# Side-chain choices in a minibinder against a Roadblock/LAMTOR2 domain

The target is a Roadblock/LAMTOR2 domain-containing protein from Deinococcus. Its binding site combines an exposed β-strand edge with a largely hydrophobic surface formed by helices and neighbouring strands. The 64-residue minibinder pairs its second strand with that edge and lays two helices over the surface.

Target sequence: MKLDTLTNIPGVIASALVGPDGLPIESNGDGGEVLAAELAALRTGLDRMGRRLGSGEVTRLAFTSDRIEVVALAVGDWMLGAALVRSSDTRSAQQALARLAHEVDSLPRVDRS

Starting binder sequence: MRVTAQLAPNLTLRIEWPPPGPGVKLSEKEVKELLARDILEIARRNPDRLKRWAELLESLLEKQ

Backbone model:
Amino acid sequence: MKLDTLTNIPGVIASALVGPDGLPIESNGDGGEVLAAELAALRTGLDRMGRRLGSGEVTRLAFTSDRIEVVALAVGDWMLGAALVRSSDTRSAQQALARLAHEVDSLPRVDRS
Amino acid sequence: MRVTAQLAPNLTLRIEWPPPGPGVKLSEKEVKELLARDILEIARRNPDRLKRWAELLESLLEKQ
């Protein structure tokens, strides 16, 4: 995966690609590995909640604080996330995440895991 | 459908799920309300998770 394309976007300080079963496949930036682990744990709980009420699995999530936003997109069993310094141009980072999600969606599915 | 939960004064979680499927008897509004309630209850029961997220966010700023 080309997570390093996110490092060219102002405000992105860490990124992660999480695979099936919460496996961190790739991470960039200081804290990217911890970000991957926390996103995996969070998605597991949120997916369970949605399935219980008939809404299926999470498609997108964001944690927003005073100075940082974490944005993640779920693509099948994969999750792509980034940590962003809050700035006026978070739109560019979210568009880049969406483009990368398209690339992740074209990866072979790992059904045997 | 988007659900927003204020986990702490300075920490907001926004989640999107698909709308509930056709066999679900609850309305989309009711499902959103139940999801928000459940998220907040889990957050109240698990302060260590919130602490880990806060620590992660602060470490990303301080180390760069």

All structures and binding effects described here are computed, not measured. Each design is compared with the baseline, the best sequence so far, and mutations always refer to the binder.

## 1. L60W

L60W gives a predicted loss. The leucine, on the binder's second helix, rests against target I13 and G31; tryptophan keeps I13 but trades G31 for D30. The salt bridge from binder R52 to target E38 also disappears. In this model, the ring seems to disturb the interface without gaining much contact.

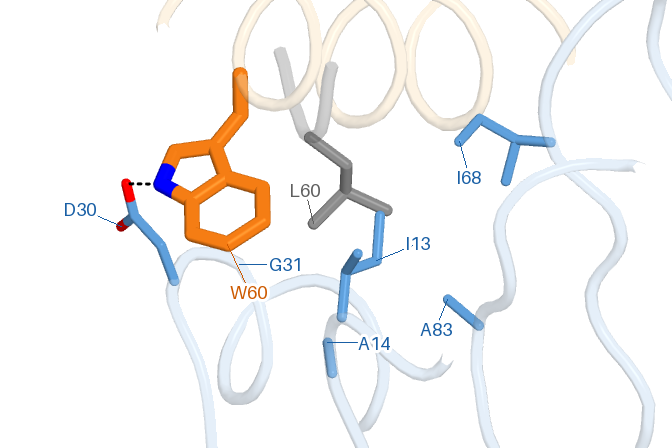
L60W beside target I13, D30 and G31, with the old side chain gray, the new one orange and target residues blue. Throughout, dashed lines are the polar contacts of just the one model drawn; the discussion ignores those that don't recur across predictions.

## 2. L57V

With L57V, predicted affinity is essentially unchanged. Valine preserves this second-helix position's contact with target I68 and also touches R67. The shorter side chain appears adequate, but the baseline keeps leucine.

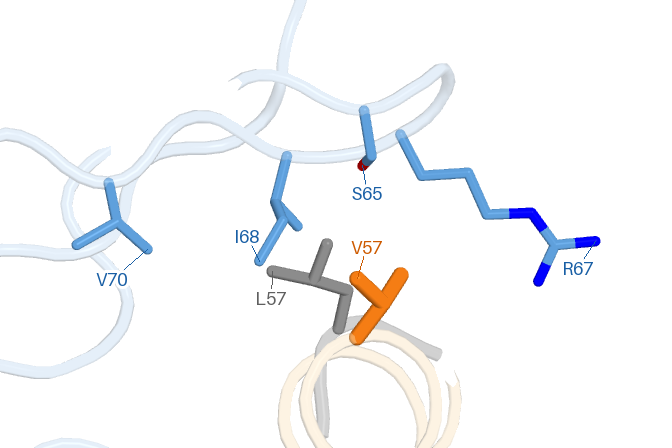
L57V with target S65, R67, I68 and V70.

## 3. V24I

V24I leaves computed binding about level and is not retained. Both side chains lie against target G54 from a binder loop, and the added carbon finds no new partner.

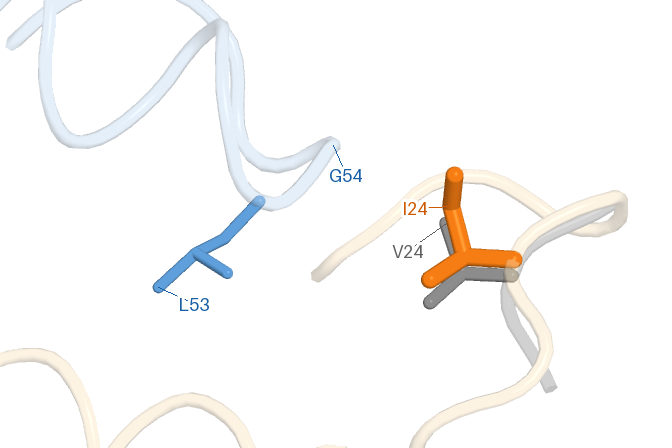
V24I next to target L53 and G54.

## 4. P19S and W53F

Together, P19S and W53F are predicted to weaken binding. Binder W53, on the second helix, contacts target E38, L39, L42 and F63; phenylalanine exchanges L39 and L42 for V34 and L35. Binder loop position 19 only grazes the target either way, so the smaller ring is the likelier cause, though neither mutation is isolated.

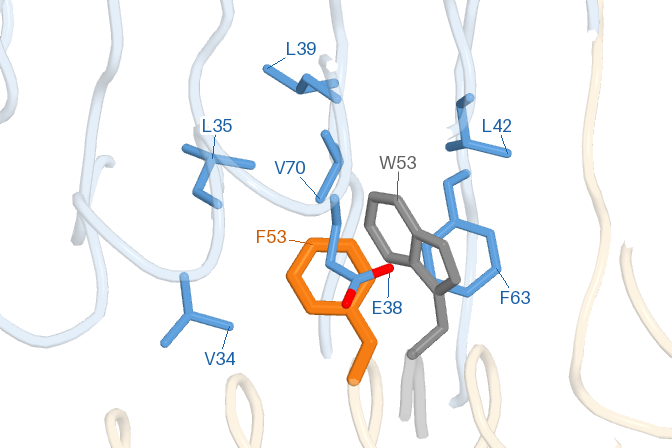
W53F among target V34, L35, E38, L39, L42 and F63.

## 5. L60A

The modelled interface deteriorates with L60A. Alanine gives up target I13 and G31 and touches only D30. It is probably too short to cover this hydrophobic patch, and new polar contacts elsewhere do not compensate.

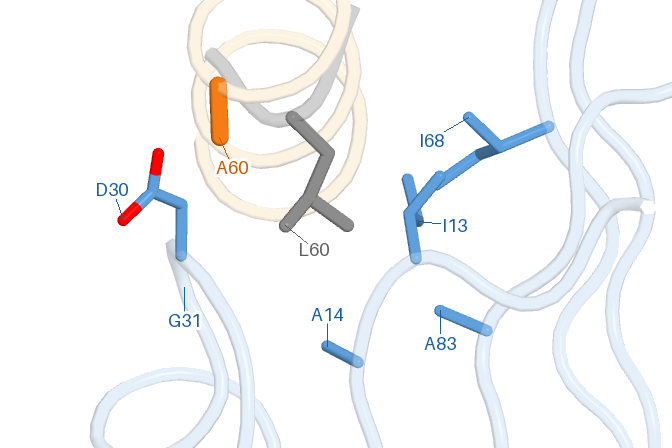
L60A near target I13, D30 and G31.

## 6. R14Y and P20Q

Computed binding goes down with R14Y and P20Q. On the binder's pairing strand, tyrosine preserves the backbone hydrogen bond to target A62 but loses arginine's hydrogen bond to T64. In the loop, glutamine bonds to the backbone of target L53, which proline only brushes. This pair alone cannot show which mutation is responsible.

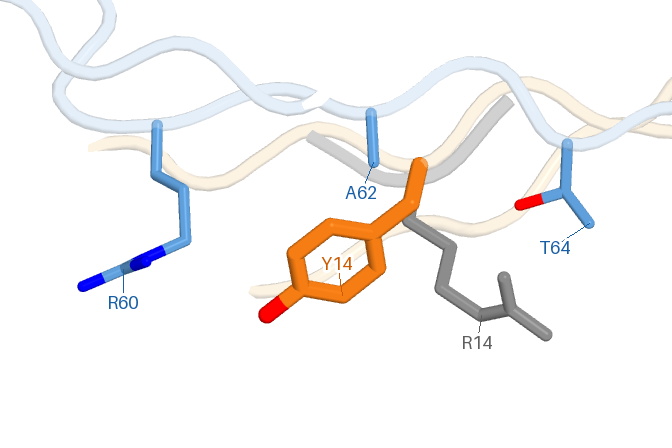
R14Y alongside target R60, A62 and T64.

## 7. R52I and L60V

Predicted affinity is lower for R52I with L60V. On the second helix, isoleucine still touches target E38 but cannot form arginine's salt bridge. Valine holds target I13 and loses G31. Either the missing charge or the shorter reach could account for the result.

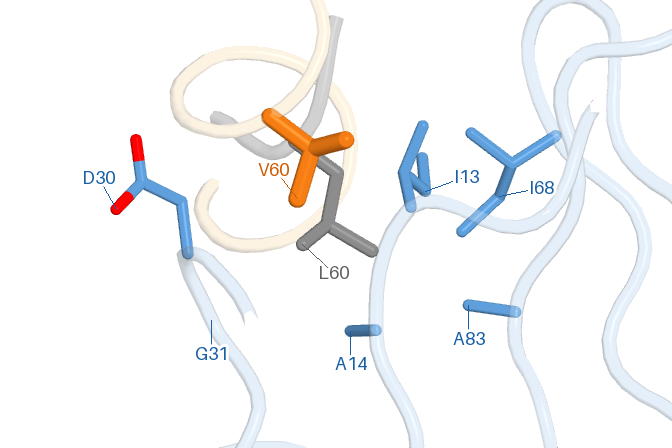
L60V facing target I13, D30 and G31.

## 8. W17F and L56M

W17F with L56M makes little predicted difference, so the baseline stands. At the end of the pairing strand, phenylalanine retains target L46, G50 and V58 while dropping S55, E57 and the hydrogen bond to the L46 backbone. Methionine keeps target V34 but loses L35. Hydrophobic contact may matter more at binder position 17 than the hydrogen bond.

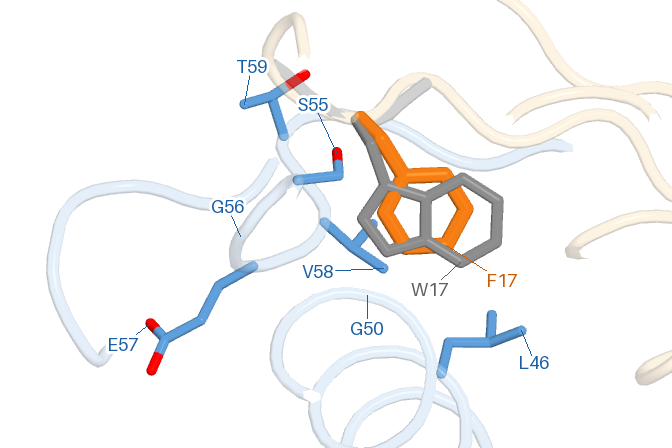
W17F with target L46, G50, S55, E57 and V58.

## 9. A43F

A43F brings a predicted gain and enters the baseline. Alanine, on the binder's first helix, has no consistent target contact, whereas phenylalanine reaches target L42 and F63. The ring plausibly fills hydrophobic space between the target's helix and edge strand. Elsewhere, binder K63 gains a salt bridge to target D30, and binder I39 leaves target M49.

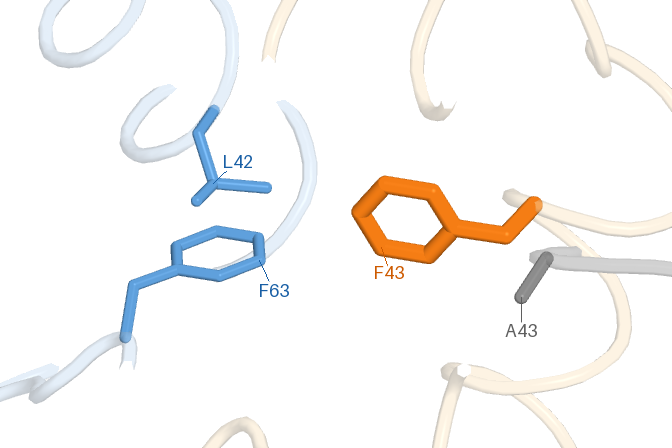
A43F beside target L42 and F63.

## 10. I42Y and L60W

The modelled interface improves with I42Y and L60W, and both are carried forward. Tyrosine, like isoleucine, meets target M49 from the first helix. Binder L60 touches only target I13 in this baseline; tryptophan adds A14, G31, L35, I68, V70 and A83, plus a hydrogen bond to the D30 backbone.

Filling this pocket is a plausible explanation, yet L60W alone is a predicted loss in design 1. Its fit apparently depends on context, perhaps on binder F43 or Y42, and the credit here belongs to the pair.

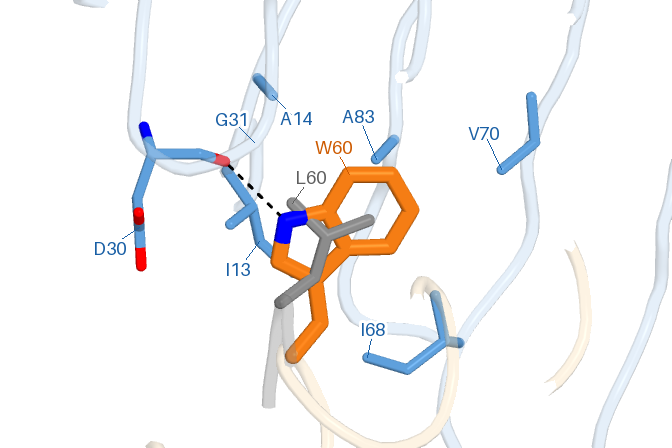
L60W amid target I13, A14, D30, G31, I68, V70 and A83.

## 11. D38G

Predicted affinity holds steady with D38G, which is not adopted. The first-helix aspartate touches target M49 and forms a salt bridge with target R52, while glycine merely skims M49. That bridge seems to contribute little, as is common for charge pairs exposed to water.

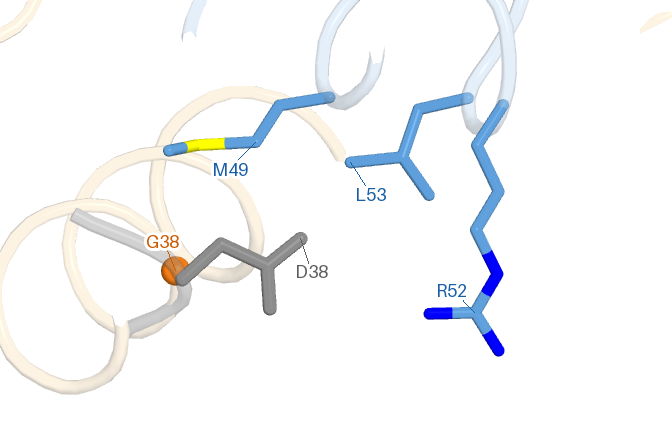
D38G near target M49, R52 and L53.

## 12. L57P

L57P is predicted to weaken binding. Proline maintains the contact with target I68, but binder W53 and L56 both lose target L35. Lacking a backbone amide hydrogen, proline probably distorts the second helix and shifts its neighbours.

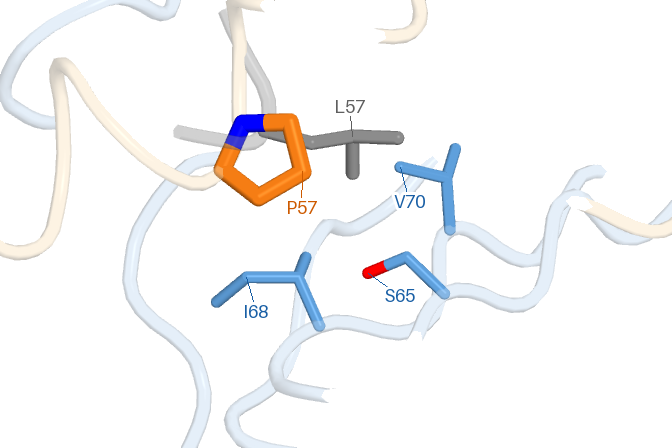
L57P with target S65, I68 and V70.

## 13. P20Q

P20Q alone is neutral for computed binding, so proline stays. Both residues make only glancing contact with target L53, G54 and S55, although binder P18 loses its hydrogen bond to target S55. This points toward R14Y as the liability in design 6, with the caution that the baseline has since changed.

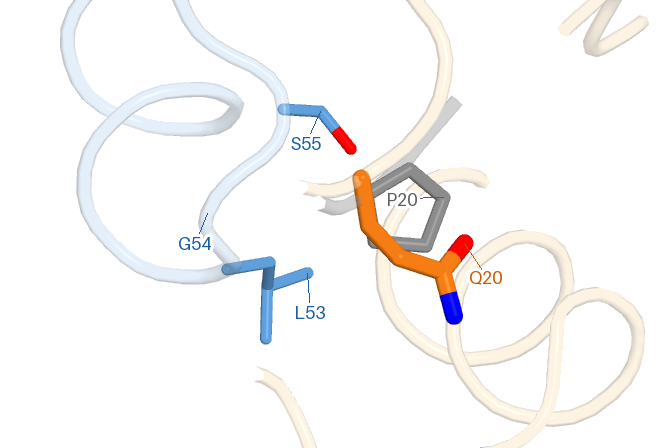
P20Q next to target L53, G54 and S55.

## 14. L57M and L61G

Computed binding goes up with L57M and L61G, making this the new baseline. Where binder L57 touches only target I68, the flexible methionine also reaches F63, T64 and V70. Glycine, near the end of the same helix, replaces leucine's contact with target R67 with a backbone hydrogen bond. Deeper hydrophobic contact and a closer backbone approach could both contribute.

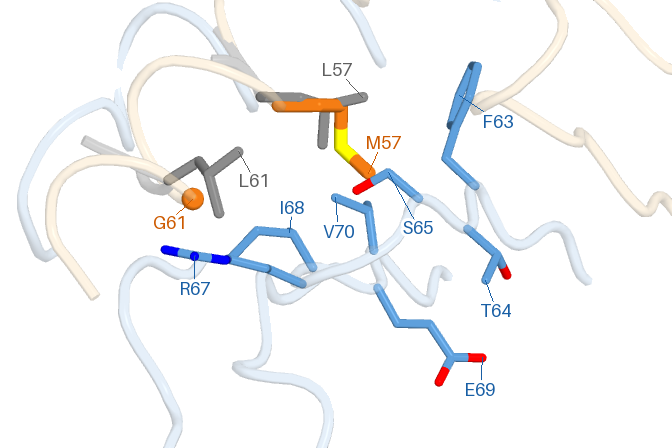
L57M and L61G with target F63, T64, R67, I68 and V70.

## 15. V24F and W60Q

V24F with W60Q produces a large predicted loss. Phenylalanine keeps target G54 and adds L53. Glutamine preserves target I13, I68 and the hydrogen bond to D30, but abandons A14, G31, L35, V70 and A83. A smaller, polar side chain in this hydrophobic pocket is the likely cause, though V24F may share the blame.

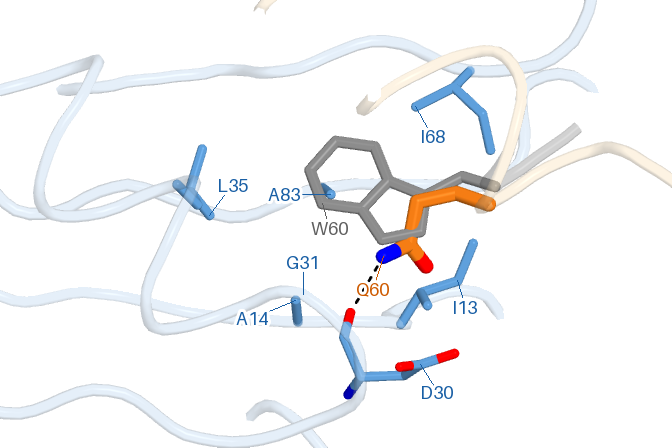
W60Q among target I13, A14, D30, G31, L35, I68 and A83.

## 16. L56I

The modelled interface fares about the same with L56I, and leucine remains. Either isomer leans on target V34 from the second helix. Binder W60 loses target A14 at no evident cost.

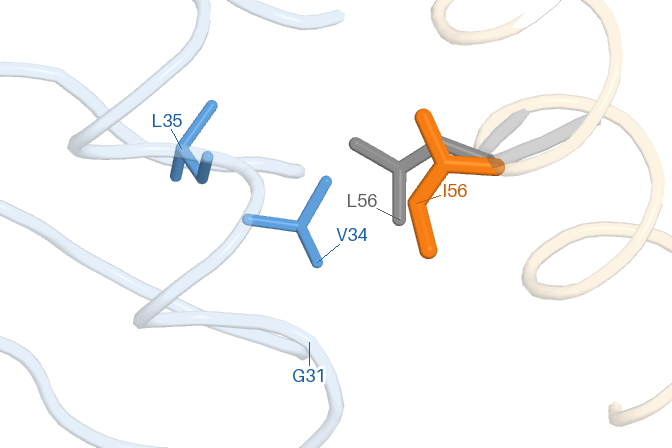
L56I beside target G31, V34 and L35.

## 17. A54M and W60F

A54M and W60F leave predicted affinity much as it is, and neither is kept. Binder position 54, on the second helix, makes no lasting target contact with either residue. Phenylalanine covers most of tryptophan's pocket, missing target L35 and the hydrogen bond to D30. Read with design 15, this suggests that aromatic bulk matters more than that bond.

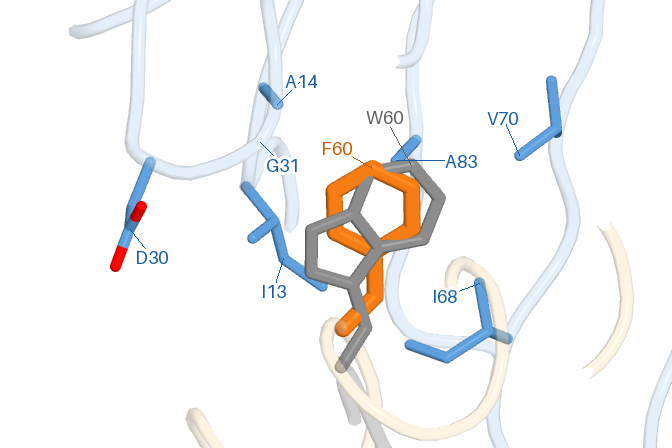
W60F amid target I13, A14, D30, G31, I68, V70 and A83.

## The best design and what the target wants

Design 14 is the best overall, carrying I42Y, A43F, L57M, L60W and L61G. Its predicted gain over the start is large, and its interface is modelled with confidence.

Final binder sequence: MRVTAQLAPNLTLRIEWPPPGPGVKLSEKEVKELLARDILEYFRRNPDRLKRWAELMESWGEKQ

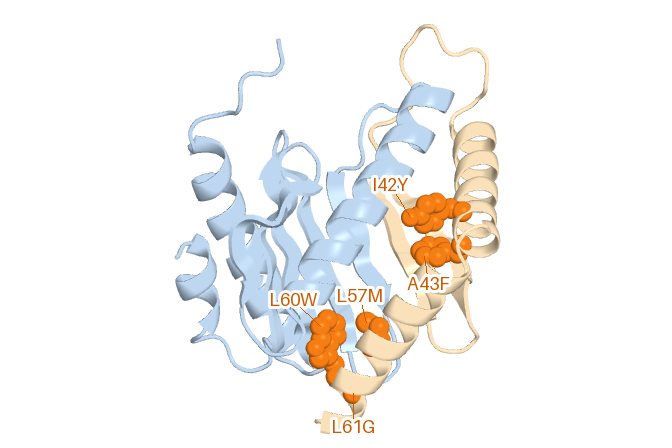
The whole final complex, with the target pale blue, the binder pale orange and side chains that differ from the start as orange spheres.

The predictions favor a binder that pairs with the target's edge strand and fills the hydrophobic surface beside it. Binder T12, R14 and E16 supply the backbone pairing, while L7, L11, L13, I15 and an aromatic residue at 17 provide nonpolar contact alongside.

On the binder's helices, they favor phenylalanine at 43 against target L42, tryptophan at 53 against target L39 and F63, and an aromatic ring at 60 in the pocket around target I13, V70 and A83. That ring fills the pocket only in designs that also carry binder Y42 and F43. Methionine at binder position 57, reaching toward target F63 and V70, is favored together with glycine at 61. Binder R49, R52 and K63 complement target E38 and D30, although the value of each salt bridge is not isolated.

The predictions argue against proline at binder position 57 and small or polar residues at 60 and, less certainly, against a smaller ring at 53 or tyrosine at 14. Binder positions 20, 24, 38 and 56 tolerate the single mutations tried, with no predicted benefit.